Student: A valine on a strand of Legionella cherrii 4-aminobutyrate aminotransferase offers our nanobody both a side chain to lean on and a backbone to pair with. How is it held?

Target: MKHVSTLSKVLHTKLSGFKEKYEIVGDFRGLGVMQAIELVEDKTTKEPNKAAADRLTRFCLEHGLVVLSCGGYGNVIRLLMPLSTDVNDLEIGLSIIEKGLKTL

Starting nanobody: QVQLQESGGGLVQAGGSLRLSCTVSGRTGSDYFMGWFRQAAGKGREFVAAMTWGGGSTYHTDSVKGRFTISKDSAKNTMYLQMNSLKPEDTAVYYCAHLDPAYGFVDVEKDLNWGQGTQVTVSS

Structure prediction before any mutation:
């Protein structure tokens, strides 16, 4: 219970920051540790950005993190992790995602 | 318990082709992650190509894009890596990797299920 709450807090804080900082991050949504990031061409129209999702997924794989795309337009990155995930590993994974976002 | 069986490695001259296979046996779900990674002597394991079984998305690292193609035969539960225009720098042990269910946010080295590897040697 406390571990899952800690993961959820870290995740929500970081994803909120990504949404504010990166134009390509149109939204994030989910429950607790089950979150998703929506990549867009434009935050107002929410036009799906599949190319960004493909590039981010490839970047993460190249840096030792499996992330997978989903959604009807292929522009959503799902963050579905085992509940036993160590908080330090979560923070490392989010750092890899942010580095990837900076390349888009 | 899932078992991965790799095959298709060998010795080939530069410019040649090989096709690697990885067969998944045992209990499997409907959608899982499969990938190819390689490790050259004295180096860490690096990403080559990957796919999701149900979604059909594929990914290739830049150095193999256009030369290597990942594919599957769902009836045989087998993933392939077609390697064309091989170069000496492609020499490595190639590993099949698997994750079921296809979680999105897992550490490659800690959390994937790995095959035993198959040697690919490209001579100049």
């Amino acid at each position: 219970m406390k571990h899952v709450s800690t993961l959820s807090k870290v995740l929500h804080t970081k994803l909120s920051g990504f949404k504010e900082k990166y134009e390509i991050v149109g939204d994030f949504r989910g429950l607790g540790v089950m979150q998703a990031i929506e990549l867009v061409e434009d935050k107002t129209t929410k036009e799906p950005n599949k190319a960004a999702a493909d590039r981010l997924t490839r970047f993460c794989l190249e840096h030792g993190l499996v992330v997978l795309s989903c959604g009807g337009y292929g522009n959503v990155i799902r963050l579905l992790m085992p509940l036993s995930t160590d908080v330090n590993d979560l923070e490392i994974g989010l750092s890899i995602i942010e580095k990837g976002l900076k390349t888009l | 318990q899932v078992q991965l069986q790799e095959s298709g490695g060998g010795l080939v001259q530069a410019g040649g082709s090989l096709r690697l296979s990885c067969t998944v046996s045992g209990r499997t779900g409907s959608d899982y992650f499969m990938g190819w990674f390689r490790q050259a002597a004295g180096k860490g394991r690096e990403f080559v190509a990957a796919m999701t079984w149900g979604g059909g998305s594929t990914y290739h690292t830049d150095s193999v894009k256009g030369r290597f193609t990942i594919s599957k035969d769902s009836a045989k539960n087998t993933m392939y890596l077609q390697m064309n225009s091989l170069k000496p720098e492609d020499t490595a042990v190639y590993y099949c990797a698997h994750l079921d269910p296809a979680y999105g946010f897992v550490d490659v080295e800690k959390d994937l299920n790995w095959g035993q590897g198959t040697q690919v040697t490209v001579s100049s």

Tutor: That is target Val66, numbering sequentially along each chain rather than by an antibody scheme. The binder's CDR3 loop hydrogen-bonds to its backbone, while binder Phe33, Val106 and Leu112 rest against it. All structures and binding outcomes here are predicted, not measured.

Student: In CDR3, Phe105 sits among target residues including Leu65, Leu79 and Met81, Asp107 grazes target Gly64, and Asp111 has no steady partner. Would Phe105Thr + Asp107Leu + Asp111Tyr bind any differently from the start?

Tutor: Yes, more strongly in the prediction, making it the current lead. Thr105 hydrogen-bonds to the target backbone at Arg78 and Leu80, Leu107 meets target Leu65, Asp89 and Ile92, and Tyr111 reaches target Pro82. Shedding two charges may suit this largely nonpolar surface, but no substitution can be credited alone.

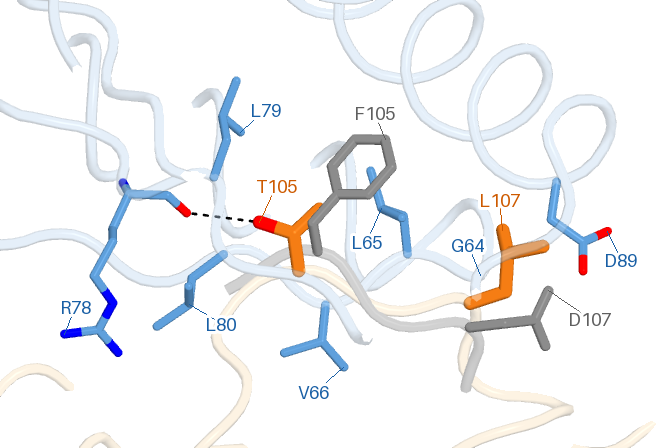
Phe105Thr and Asp107Leu, old side chains gray and new ones orange, with target Leu65, Leu79 and Asp89 in blue. In every panel, a dashed line is a polar contact in that particular model; some don't hold up in repeat predictions, and the text doesn't count them.

Student: In CDR1, Tyr32 touches target Leu68, and Phe33 covers target Leu61, Val66 and Leu68. Does Tyr32Trp + Phe33Ile help or hurt?

Tutor: It hurts predicted binding. Trp32 finds no lasting contact, and Ile33 keeps only target Val66 and Leu68. Either substitution could be responsible.

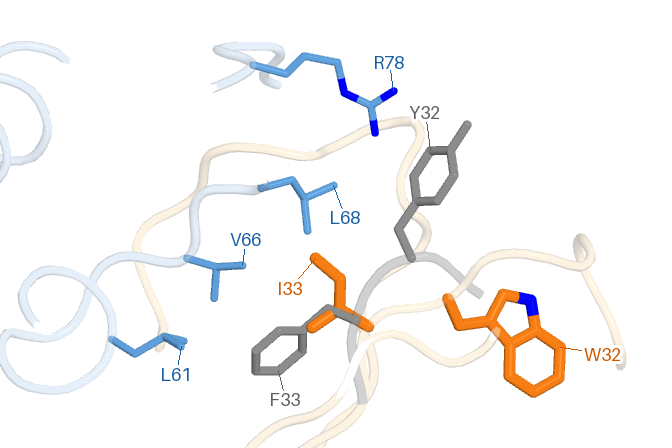
Tyr32Trp and Phe33Ile beside target Leu61, Val66 and Leu68.

Student: Binder Ala102 grazes target Leu80, Thr105 bonds to the target backbone, and Leu107 lies against target Leu65, Asp89 and Ile92. Tell me if Ala102Trp + Thr105Ser + Leu107Thr compromises binding.

Tutor: Yes, predicted binding is compromised. Trp102 adds little and Ser105 keeps the bonds, but Thr107 trades leucine's packing for a backbone bond to target Val66. Binder Val108 also lets go of target Gly64. The lost packing may outweigh the new bonding.

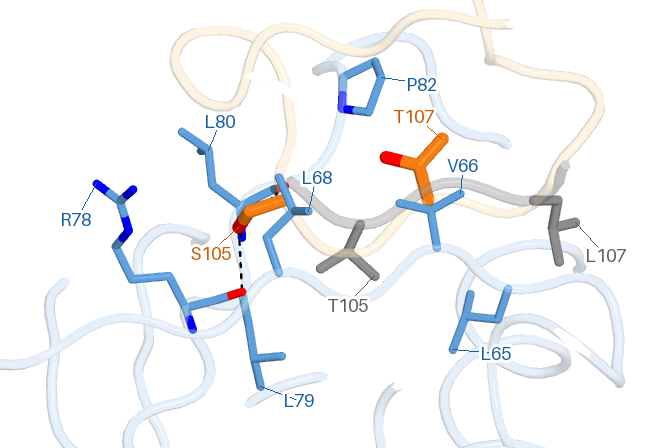
Thr105Ser and Leu107Thr with target Leu65, Val66, Arg78 and Leu80.

Student: Back where Phe33 covers target Leu61, Val66 and Leu68, what's the effect of Phe33Ser alone?

Tutor: Negative. Predicted binding falls steeply, and the mutant cannot be placed reliably on the target. Serine is probably too small and polar to cover these three nonpolar side chains.

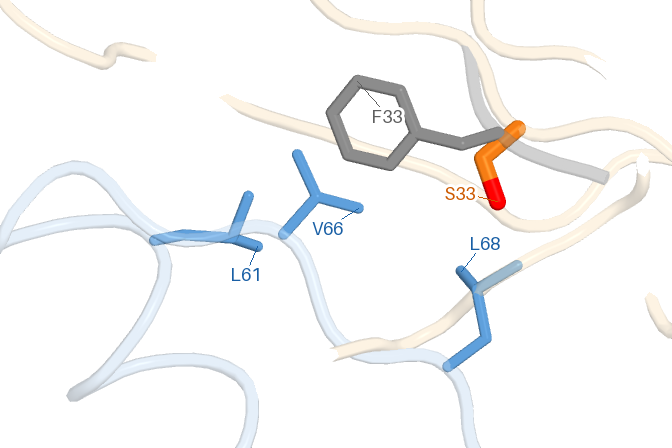
Phe33Ser laid onto the earlier design's pose, with target Leu61, Val66 and Leu68.

Student: Besides Phe33 on its patch, CDR2's Thr52 brushes target Leu68 and CDR3's Tyr103 rests on target Pro82. Is Phe33Asp + Thr52Ala + Tyr103Val bad news for binding?

Tutor: Yes, bad news, as modelled. Asp33 retains only target Leu68, Val103 leaves target Pro82, and binder Gly104 loses its backbone bond to target Leu80. A charge on the nonpolar patch plausibly contributes, since taking it out of water is costly.

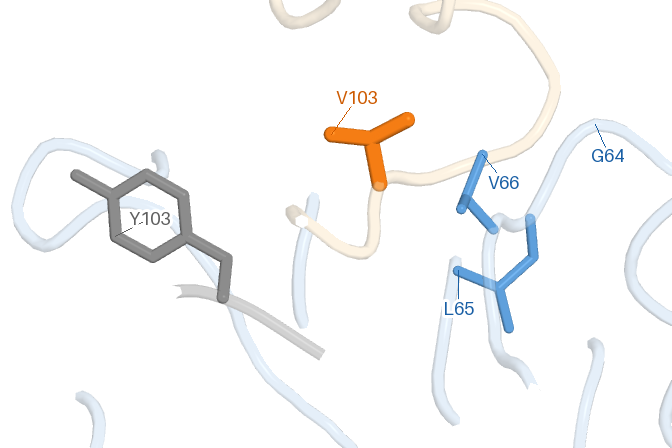
Tyr103Val, with the old binder laid onto the new pose, near target Gly64, Leu65 and Val66.

Student: CDR2's Ala50 skims target Leu61, while CDR3's Tyr111 lies on target Pro82 and Leu112 on target Val66. Can I order Ala50Gly + Tyr111Asp + Leu112Ala without worrying about losing binding?

Tutor: No, binding is expected to drop. Gly50 and Ala112 have no lasting partners, and Asp111 hardly reaches target Pro82. Shortening all three side chains probably leaves nonpolar surface uncovered.

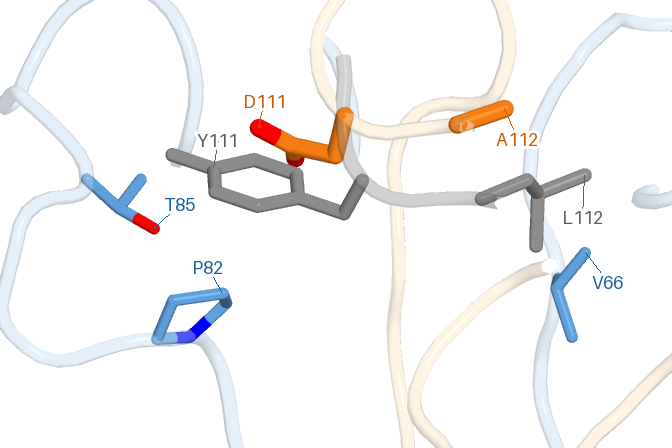
Tyr111Asp and Leu112Ala with target Val66 and Pro82.

Student: Binder Gly104 pairs its backbone with target Leu68 and Leu80. Would Gly104Ala bind any differently from the current lead?

Tutor: Yes, more strongly by prediction, so it becomes the current lead. Ala104 keeps both bonds and adds packing against target Leu68 and Arg78. Its methyl group may fill a small gap, and may also make the loop less floppy.

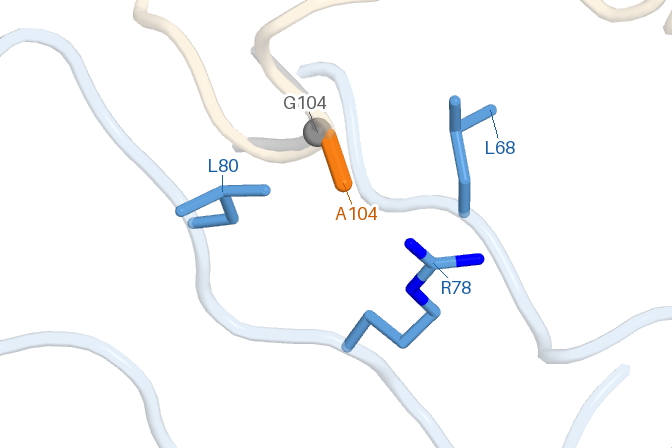
Gly104Ala with target Leu68, Arg78 and Leu80.

Student: Binder Val108 bonds to the backbone of target Gly64 and leans on target Leu65, while CDR2's Gly56 and CDR3's Glu109 have no regular partners. Does Gly56Asp + Val108Leu + Glu109Val help or hurt?

Tutor: It helps predicted binding, and all three are carried forward. Val109 takes over the old contacts of Val108, Leu108 lies against target Leu65 and Asp89, and Asp56 stays free. The loop seems to slide by one residue along the target, with binder Thr105 replacing Ala104 as the backbone partner of target Leu68. Two nonpolar residues around target Leu65 may favor that arrangement.

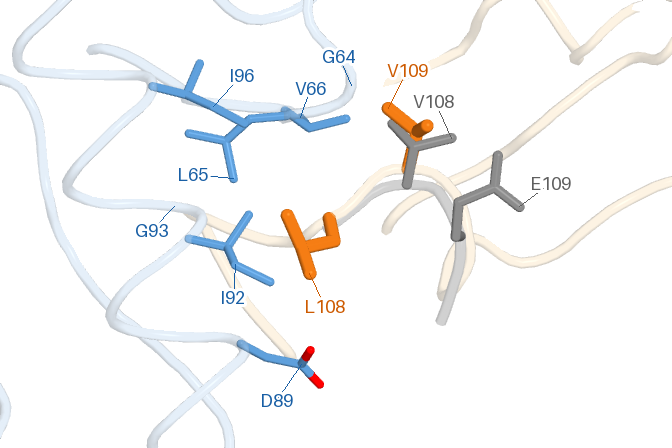
Val108Leu and Glu109Val with target Gly64, Leu65 and Asp89.

Student: CDR2's Tyr59 lies along the target helix at Asp54, Thr57, Arg58 and Leu61. Binder Thr105 bonds its hydroxyl to the backbone of target Arg78 and Leu80, and Leu107 now pairs with target Val66. Tell me if Tyr59Lys + Thr105Met + Leu107Trp compromises binding.

Tutor: Yes, severely, in the prediction. Lys59 makes a salt bridge with target Asp54 but loses target Leu61, Trp107 reaches target Pro82, and Met105 keeps the backbone pairing without the hydroxyl bonds. Losing those bonds or the tyrosine ring could explain the drop.

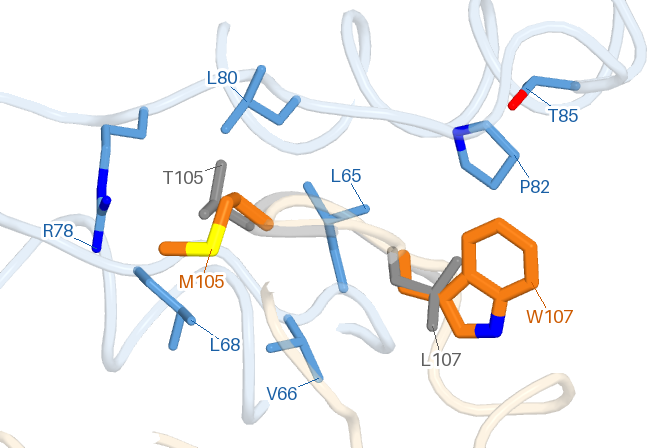
Thr105Met and Leu107Trp with target Val66, Arg78, Leu80 and Pro82.

Student: Binder Phe33 still covers its patch, and CDR3's Pro101 just brushes target Leu68 and Leu80. What's the effect of Phe33Trp + Pro101Ile?

Tutor: Positive, as computed, and this mutant is now the current lead. Trp33 covers target Leu61, Val66 and Leu68, Ile101 joins it on Leu68, and binder Leu108 gains target Ile92. Fuller burial of the patch is a plausible reason, though the two substitutions aren't separated.

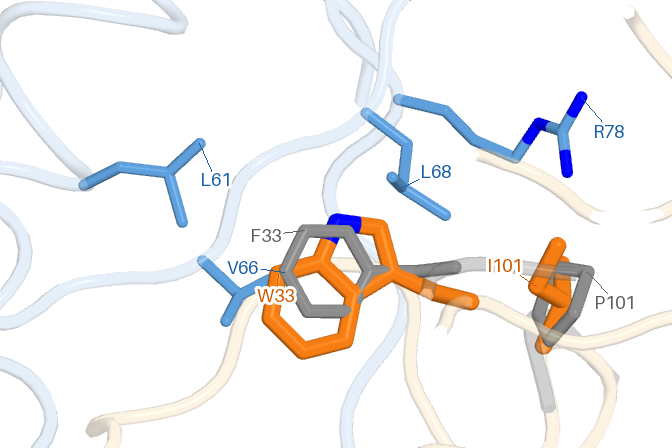
Phe33Trp and Pro101Ile with target Leu61, Val66 and Leu68.

Student: With Trp33 spanning those three patch residues, is Trp33Leu bad news?

Tutor: No, it is predicted to be neither good nor bad, and the current lead keeps tryptophan. Leu33 holds only target Val66, so the contacts don't explain the tie. Perhaps a sizeable nonpolar residue suffices once binder Ile101 covers target Leu68.

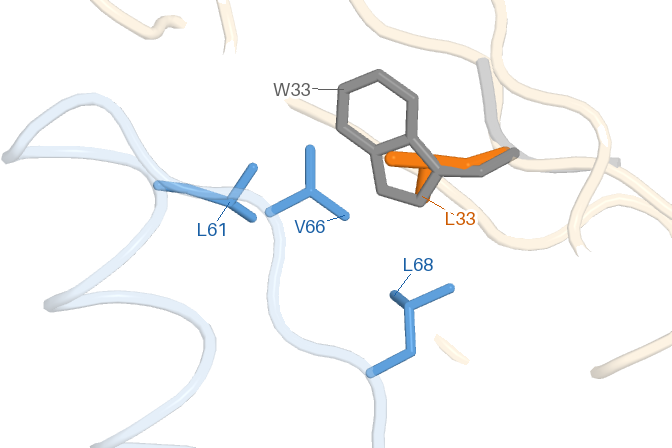
Trp33Leu with target Leu61, Val66 and Leu68.

Student: Binder Tyr59 rests on target Thr57 and Arg58, Ile101 on target Leu68, and Ala104 now only skims target Leu80, Met81 and Pro82. Can I order Tyr59Arg + Ile101Pro + Ala104Pro without risking binding?

Tutor: No, predicted binding drops sharply, and no dependable bound arrangement emerges, so there are no contacts to interpret. Arg59 might be repelled by target Arg58, and the prolines might bend CDR3 out of its pairing shape.

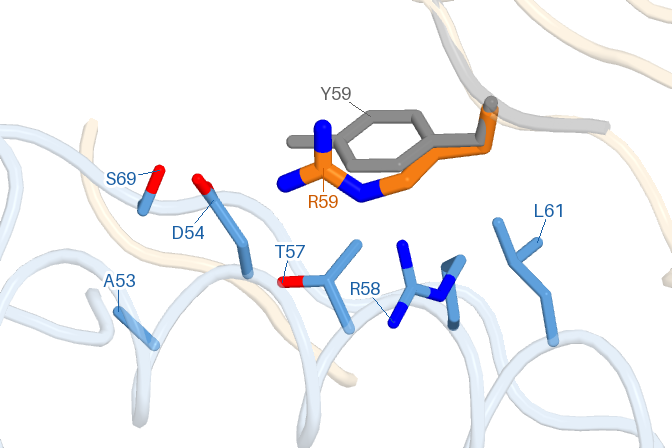
Tyr59Arg laid onto the earlier design's pose, with target Asp54, Thr57 and Arg58.

Student: With Trp33 on its patch, Tyr103 on target Pro82 and Ala104 lightly engaged beside it, would Trp33Phe + Tyr103Asp + Ala104Gly bind any differently from the current lead?

Tutor: Yes, more weakly, as modelled. Phe33 reaches the same residues, but Asp103 scarcely meets target Pro82, and binder Val106 loses target Leu65 and Met81. Less aromatic surface and a looser loop may both contribute.

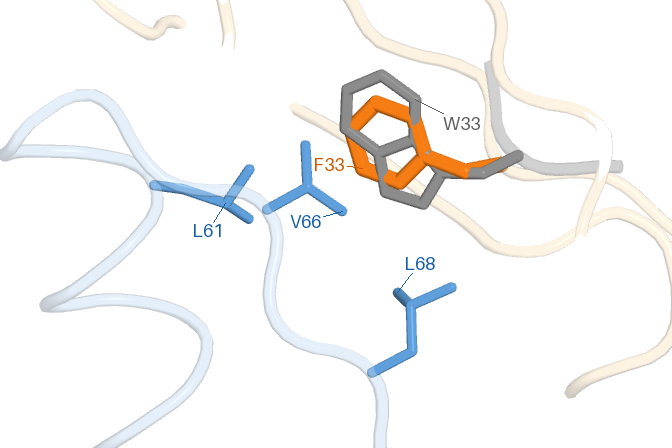
Trp33Phe with target Leu61, Val66 and Leu68.

Student: Binder Leu108 fits against target Leu65, Asp89 and Ile92, and Trp33 sits as before. Does Trp33Tyr + Leu108Ile help or hurt?

Tutor: It hurts predicted binding badly. Tyr33 still spans the patch, and Ile108 loses only target Leu65, which hardly accounts for so large a drop. A hydroxyl in nonpolar surroundings, or isoleucine's branch close to the backbone, may fit poorly.

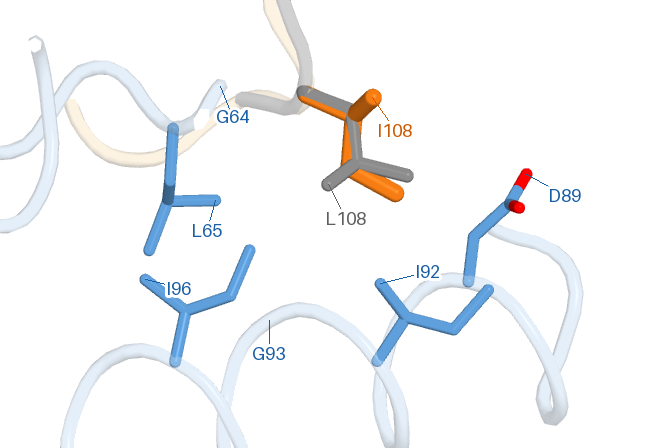
Leu108Ile with target Leu65, Asp89 and Ile92.

Student: Binder Val106 points into a pocket of target Leu65, Val67, Leu79 and Met81, and pairs with target Leu80. Tell me if Val106Met compromises binding.

Tutor: No, predicted binding is intact but about the same, so valine stays. Met106 keeps the pairing and extends to target Gly93, Leu94 and Ile97, while giving up target Leu65 and Met81. The gains and losses may cancel.

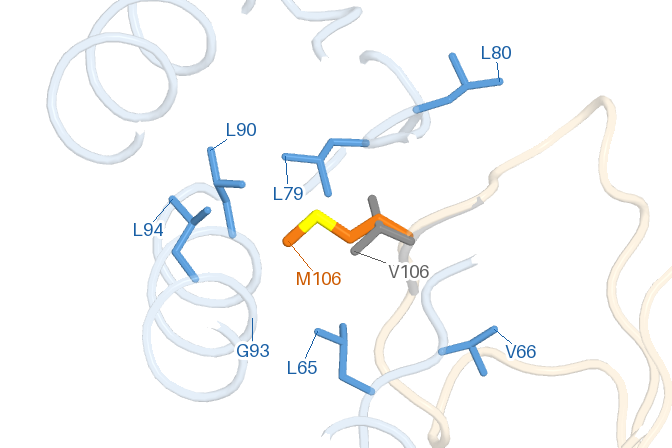
Val106Met with target Leu65, Leu79, Gly93 and Leu94.

Student: Binder Tyr103 leans on target Pro82, Leu107 pairs with target Val66, and Val109 sits at target Gly64 and Leu65. What's the effect of Tyr103Val + Leu107Thr + Val109Phe?

Tutor: Negative, by prediction. Thr107 keeps the pairing and Phe109 adds target Leu61 and Val66, but Val103 makes only glancing contact, and the binder's framework Phe47 leaves target Glu62. The ring at 109 may crowd its neighbors, or the ring at 103 may be missed.

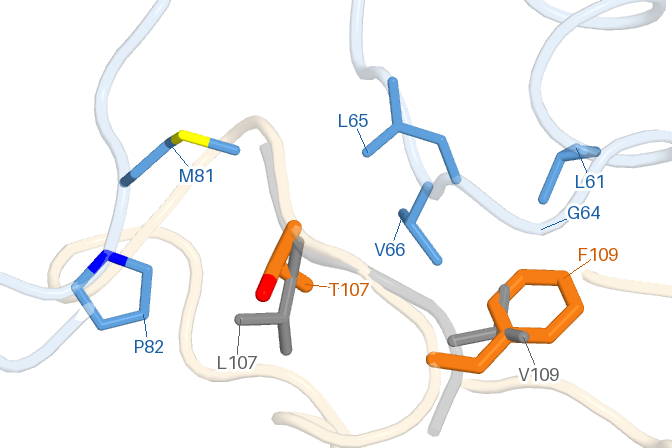
Val109Phe and Leu107Thr with target Leu61, Gly64, Leu65 and Val66.

Student: With Val106 in its pocket and Val109 at target Gly64 and Leu65, is Val106Gln + Val109Tyr bad news?

Tutor: Yes, it's bad news for computed binding. Gln106 puts an amide in the nonpolar pocket and loses target Met81. Tyr109 bonds to the backbone of target Leu61, but binder Phe47 again leaves target Glu62. Buried polarity and crowding are both plausible causes.

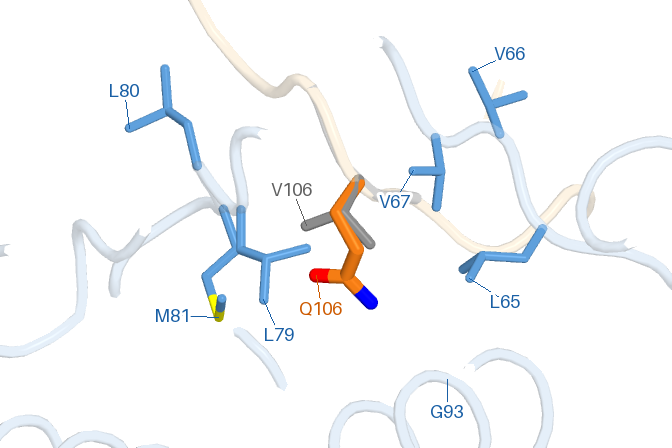
Val106Gln with target Leu65, Val67, Leu79 and Met81.

Student: Binder Leu108 still bridges target Leu65, Asp89 and Ile92. Can I order Leu108Val without worrying about losing binding?

Tutor: No, binding is expected to drop. Val108 keeps only target Asp89, and a new salt bridge from binder Lys110 to that aspartate doesn't compensate. Valine is probably too short to span the gap between the target's strand and helix.

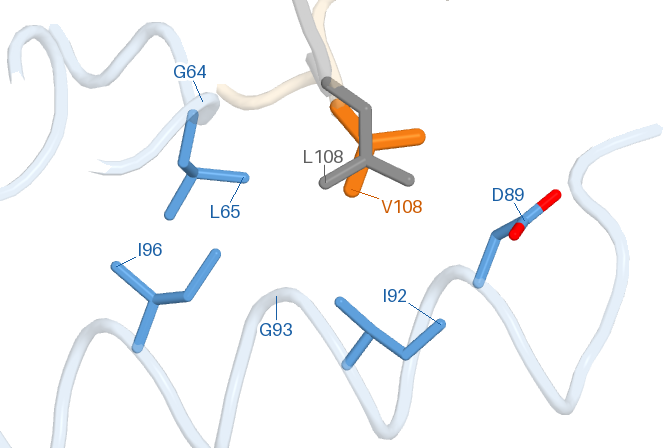
Leu108Val with target Leu65, Asp89 and Ile92.

Student: Which design comes out best overall?

Tutor: The current lead, carrying Phe33Trp + Gly56Asp + Pro101Ile + Gly104Ala + Phe105Thr + Asp107Leu + Val108Leu + Glu109Val + Asp111Tyr. It is predicted to bind far better than the start, with a confidently modelled interface.

Final nanobody: QVQLQESGGGLVQAGGSLRLSCTVSGRTGSDYWMGWFRQAAGKGREFVAAMTWGGDSTYHTDSVKGRFTISKDSAKNTMYLQMNSLKPEDTAVYYCAHLDIAYATVLLVKYLNWGQGTQVTVSS

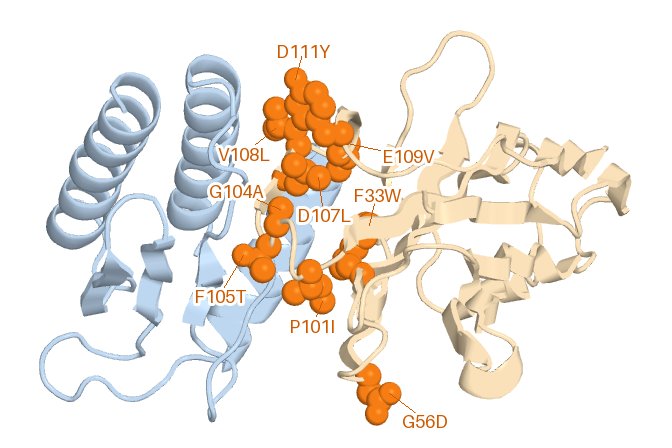
The whole final complex, target pale blue and binder pale orange, with side chains that differ from the start as orange spheres.

Student: So what does this target want from a binder?

Tutor: The predictions favor a CDR3 that pairs its backbone with target Gly64, Val66, Leu68 and Leu80 while covering the nonpolar surface around them. On the binder, that means threonine at 105 to bond to the target backbone, valine or methionine in the pocket at 106, leucine at 108 to reach target Leu65 and Ile92, and a compact valine at 109. Alanine at 104 does better than glycine where the two are compared alone.

They also favor a sizeable nonpolar residue at binder position 33, with Ile101 and Leu112 helping to cover target Leu68 and Val66. Binder Tyr59 on the target helix and Tyr103 on target Pro82 look worth keeping, although neither is changed alone.

The clearest things to avoid are serine at 33 and shortening 108 to valine. Less certainly, since they come in combinations, the predictions disfavor aspartate or tyrosine at 33, positive charge at 59, proline at 104, methionine at 105, glutamine at 106, isoleucine at 108 and aromatic rings at 109.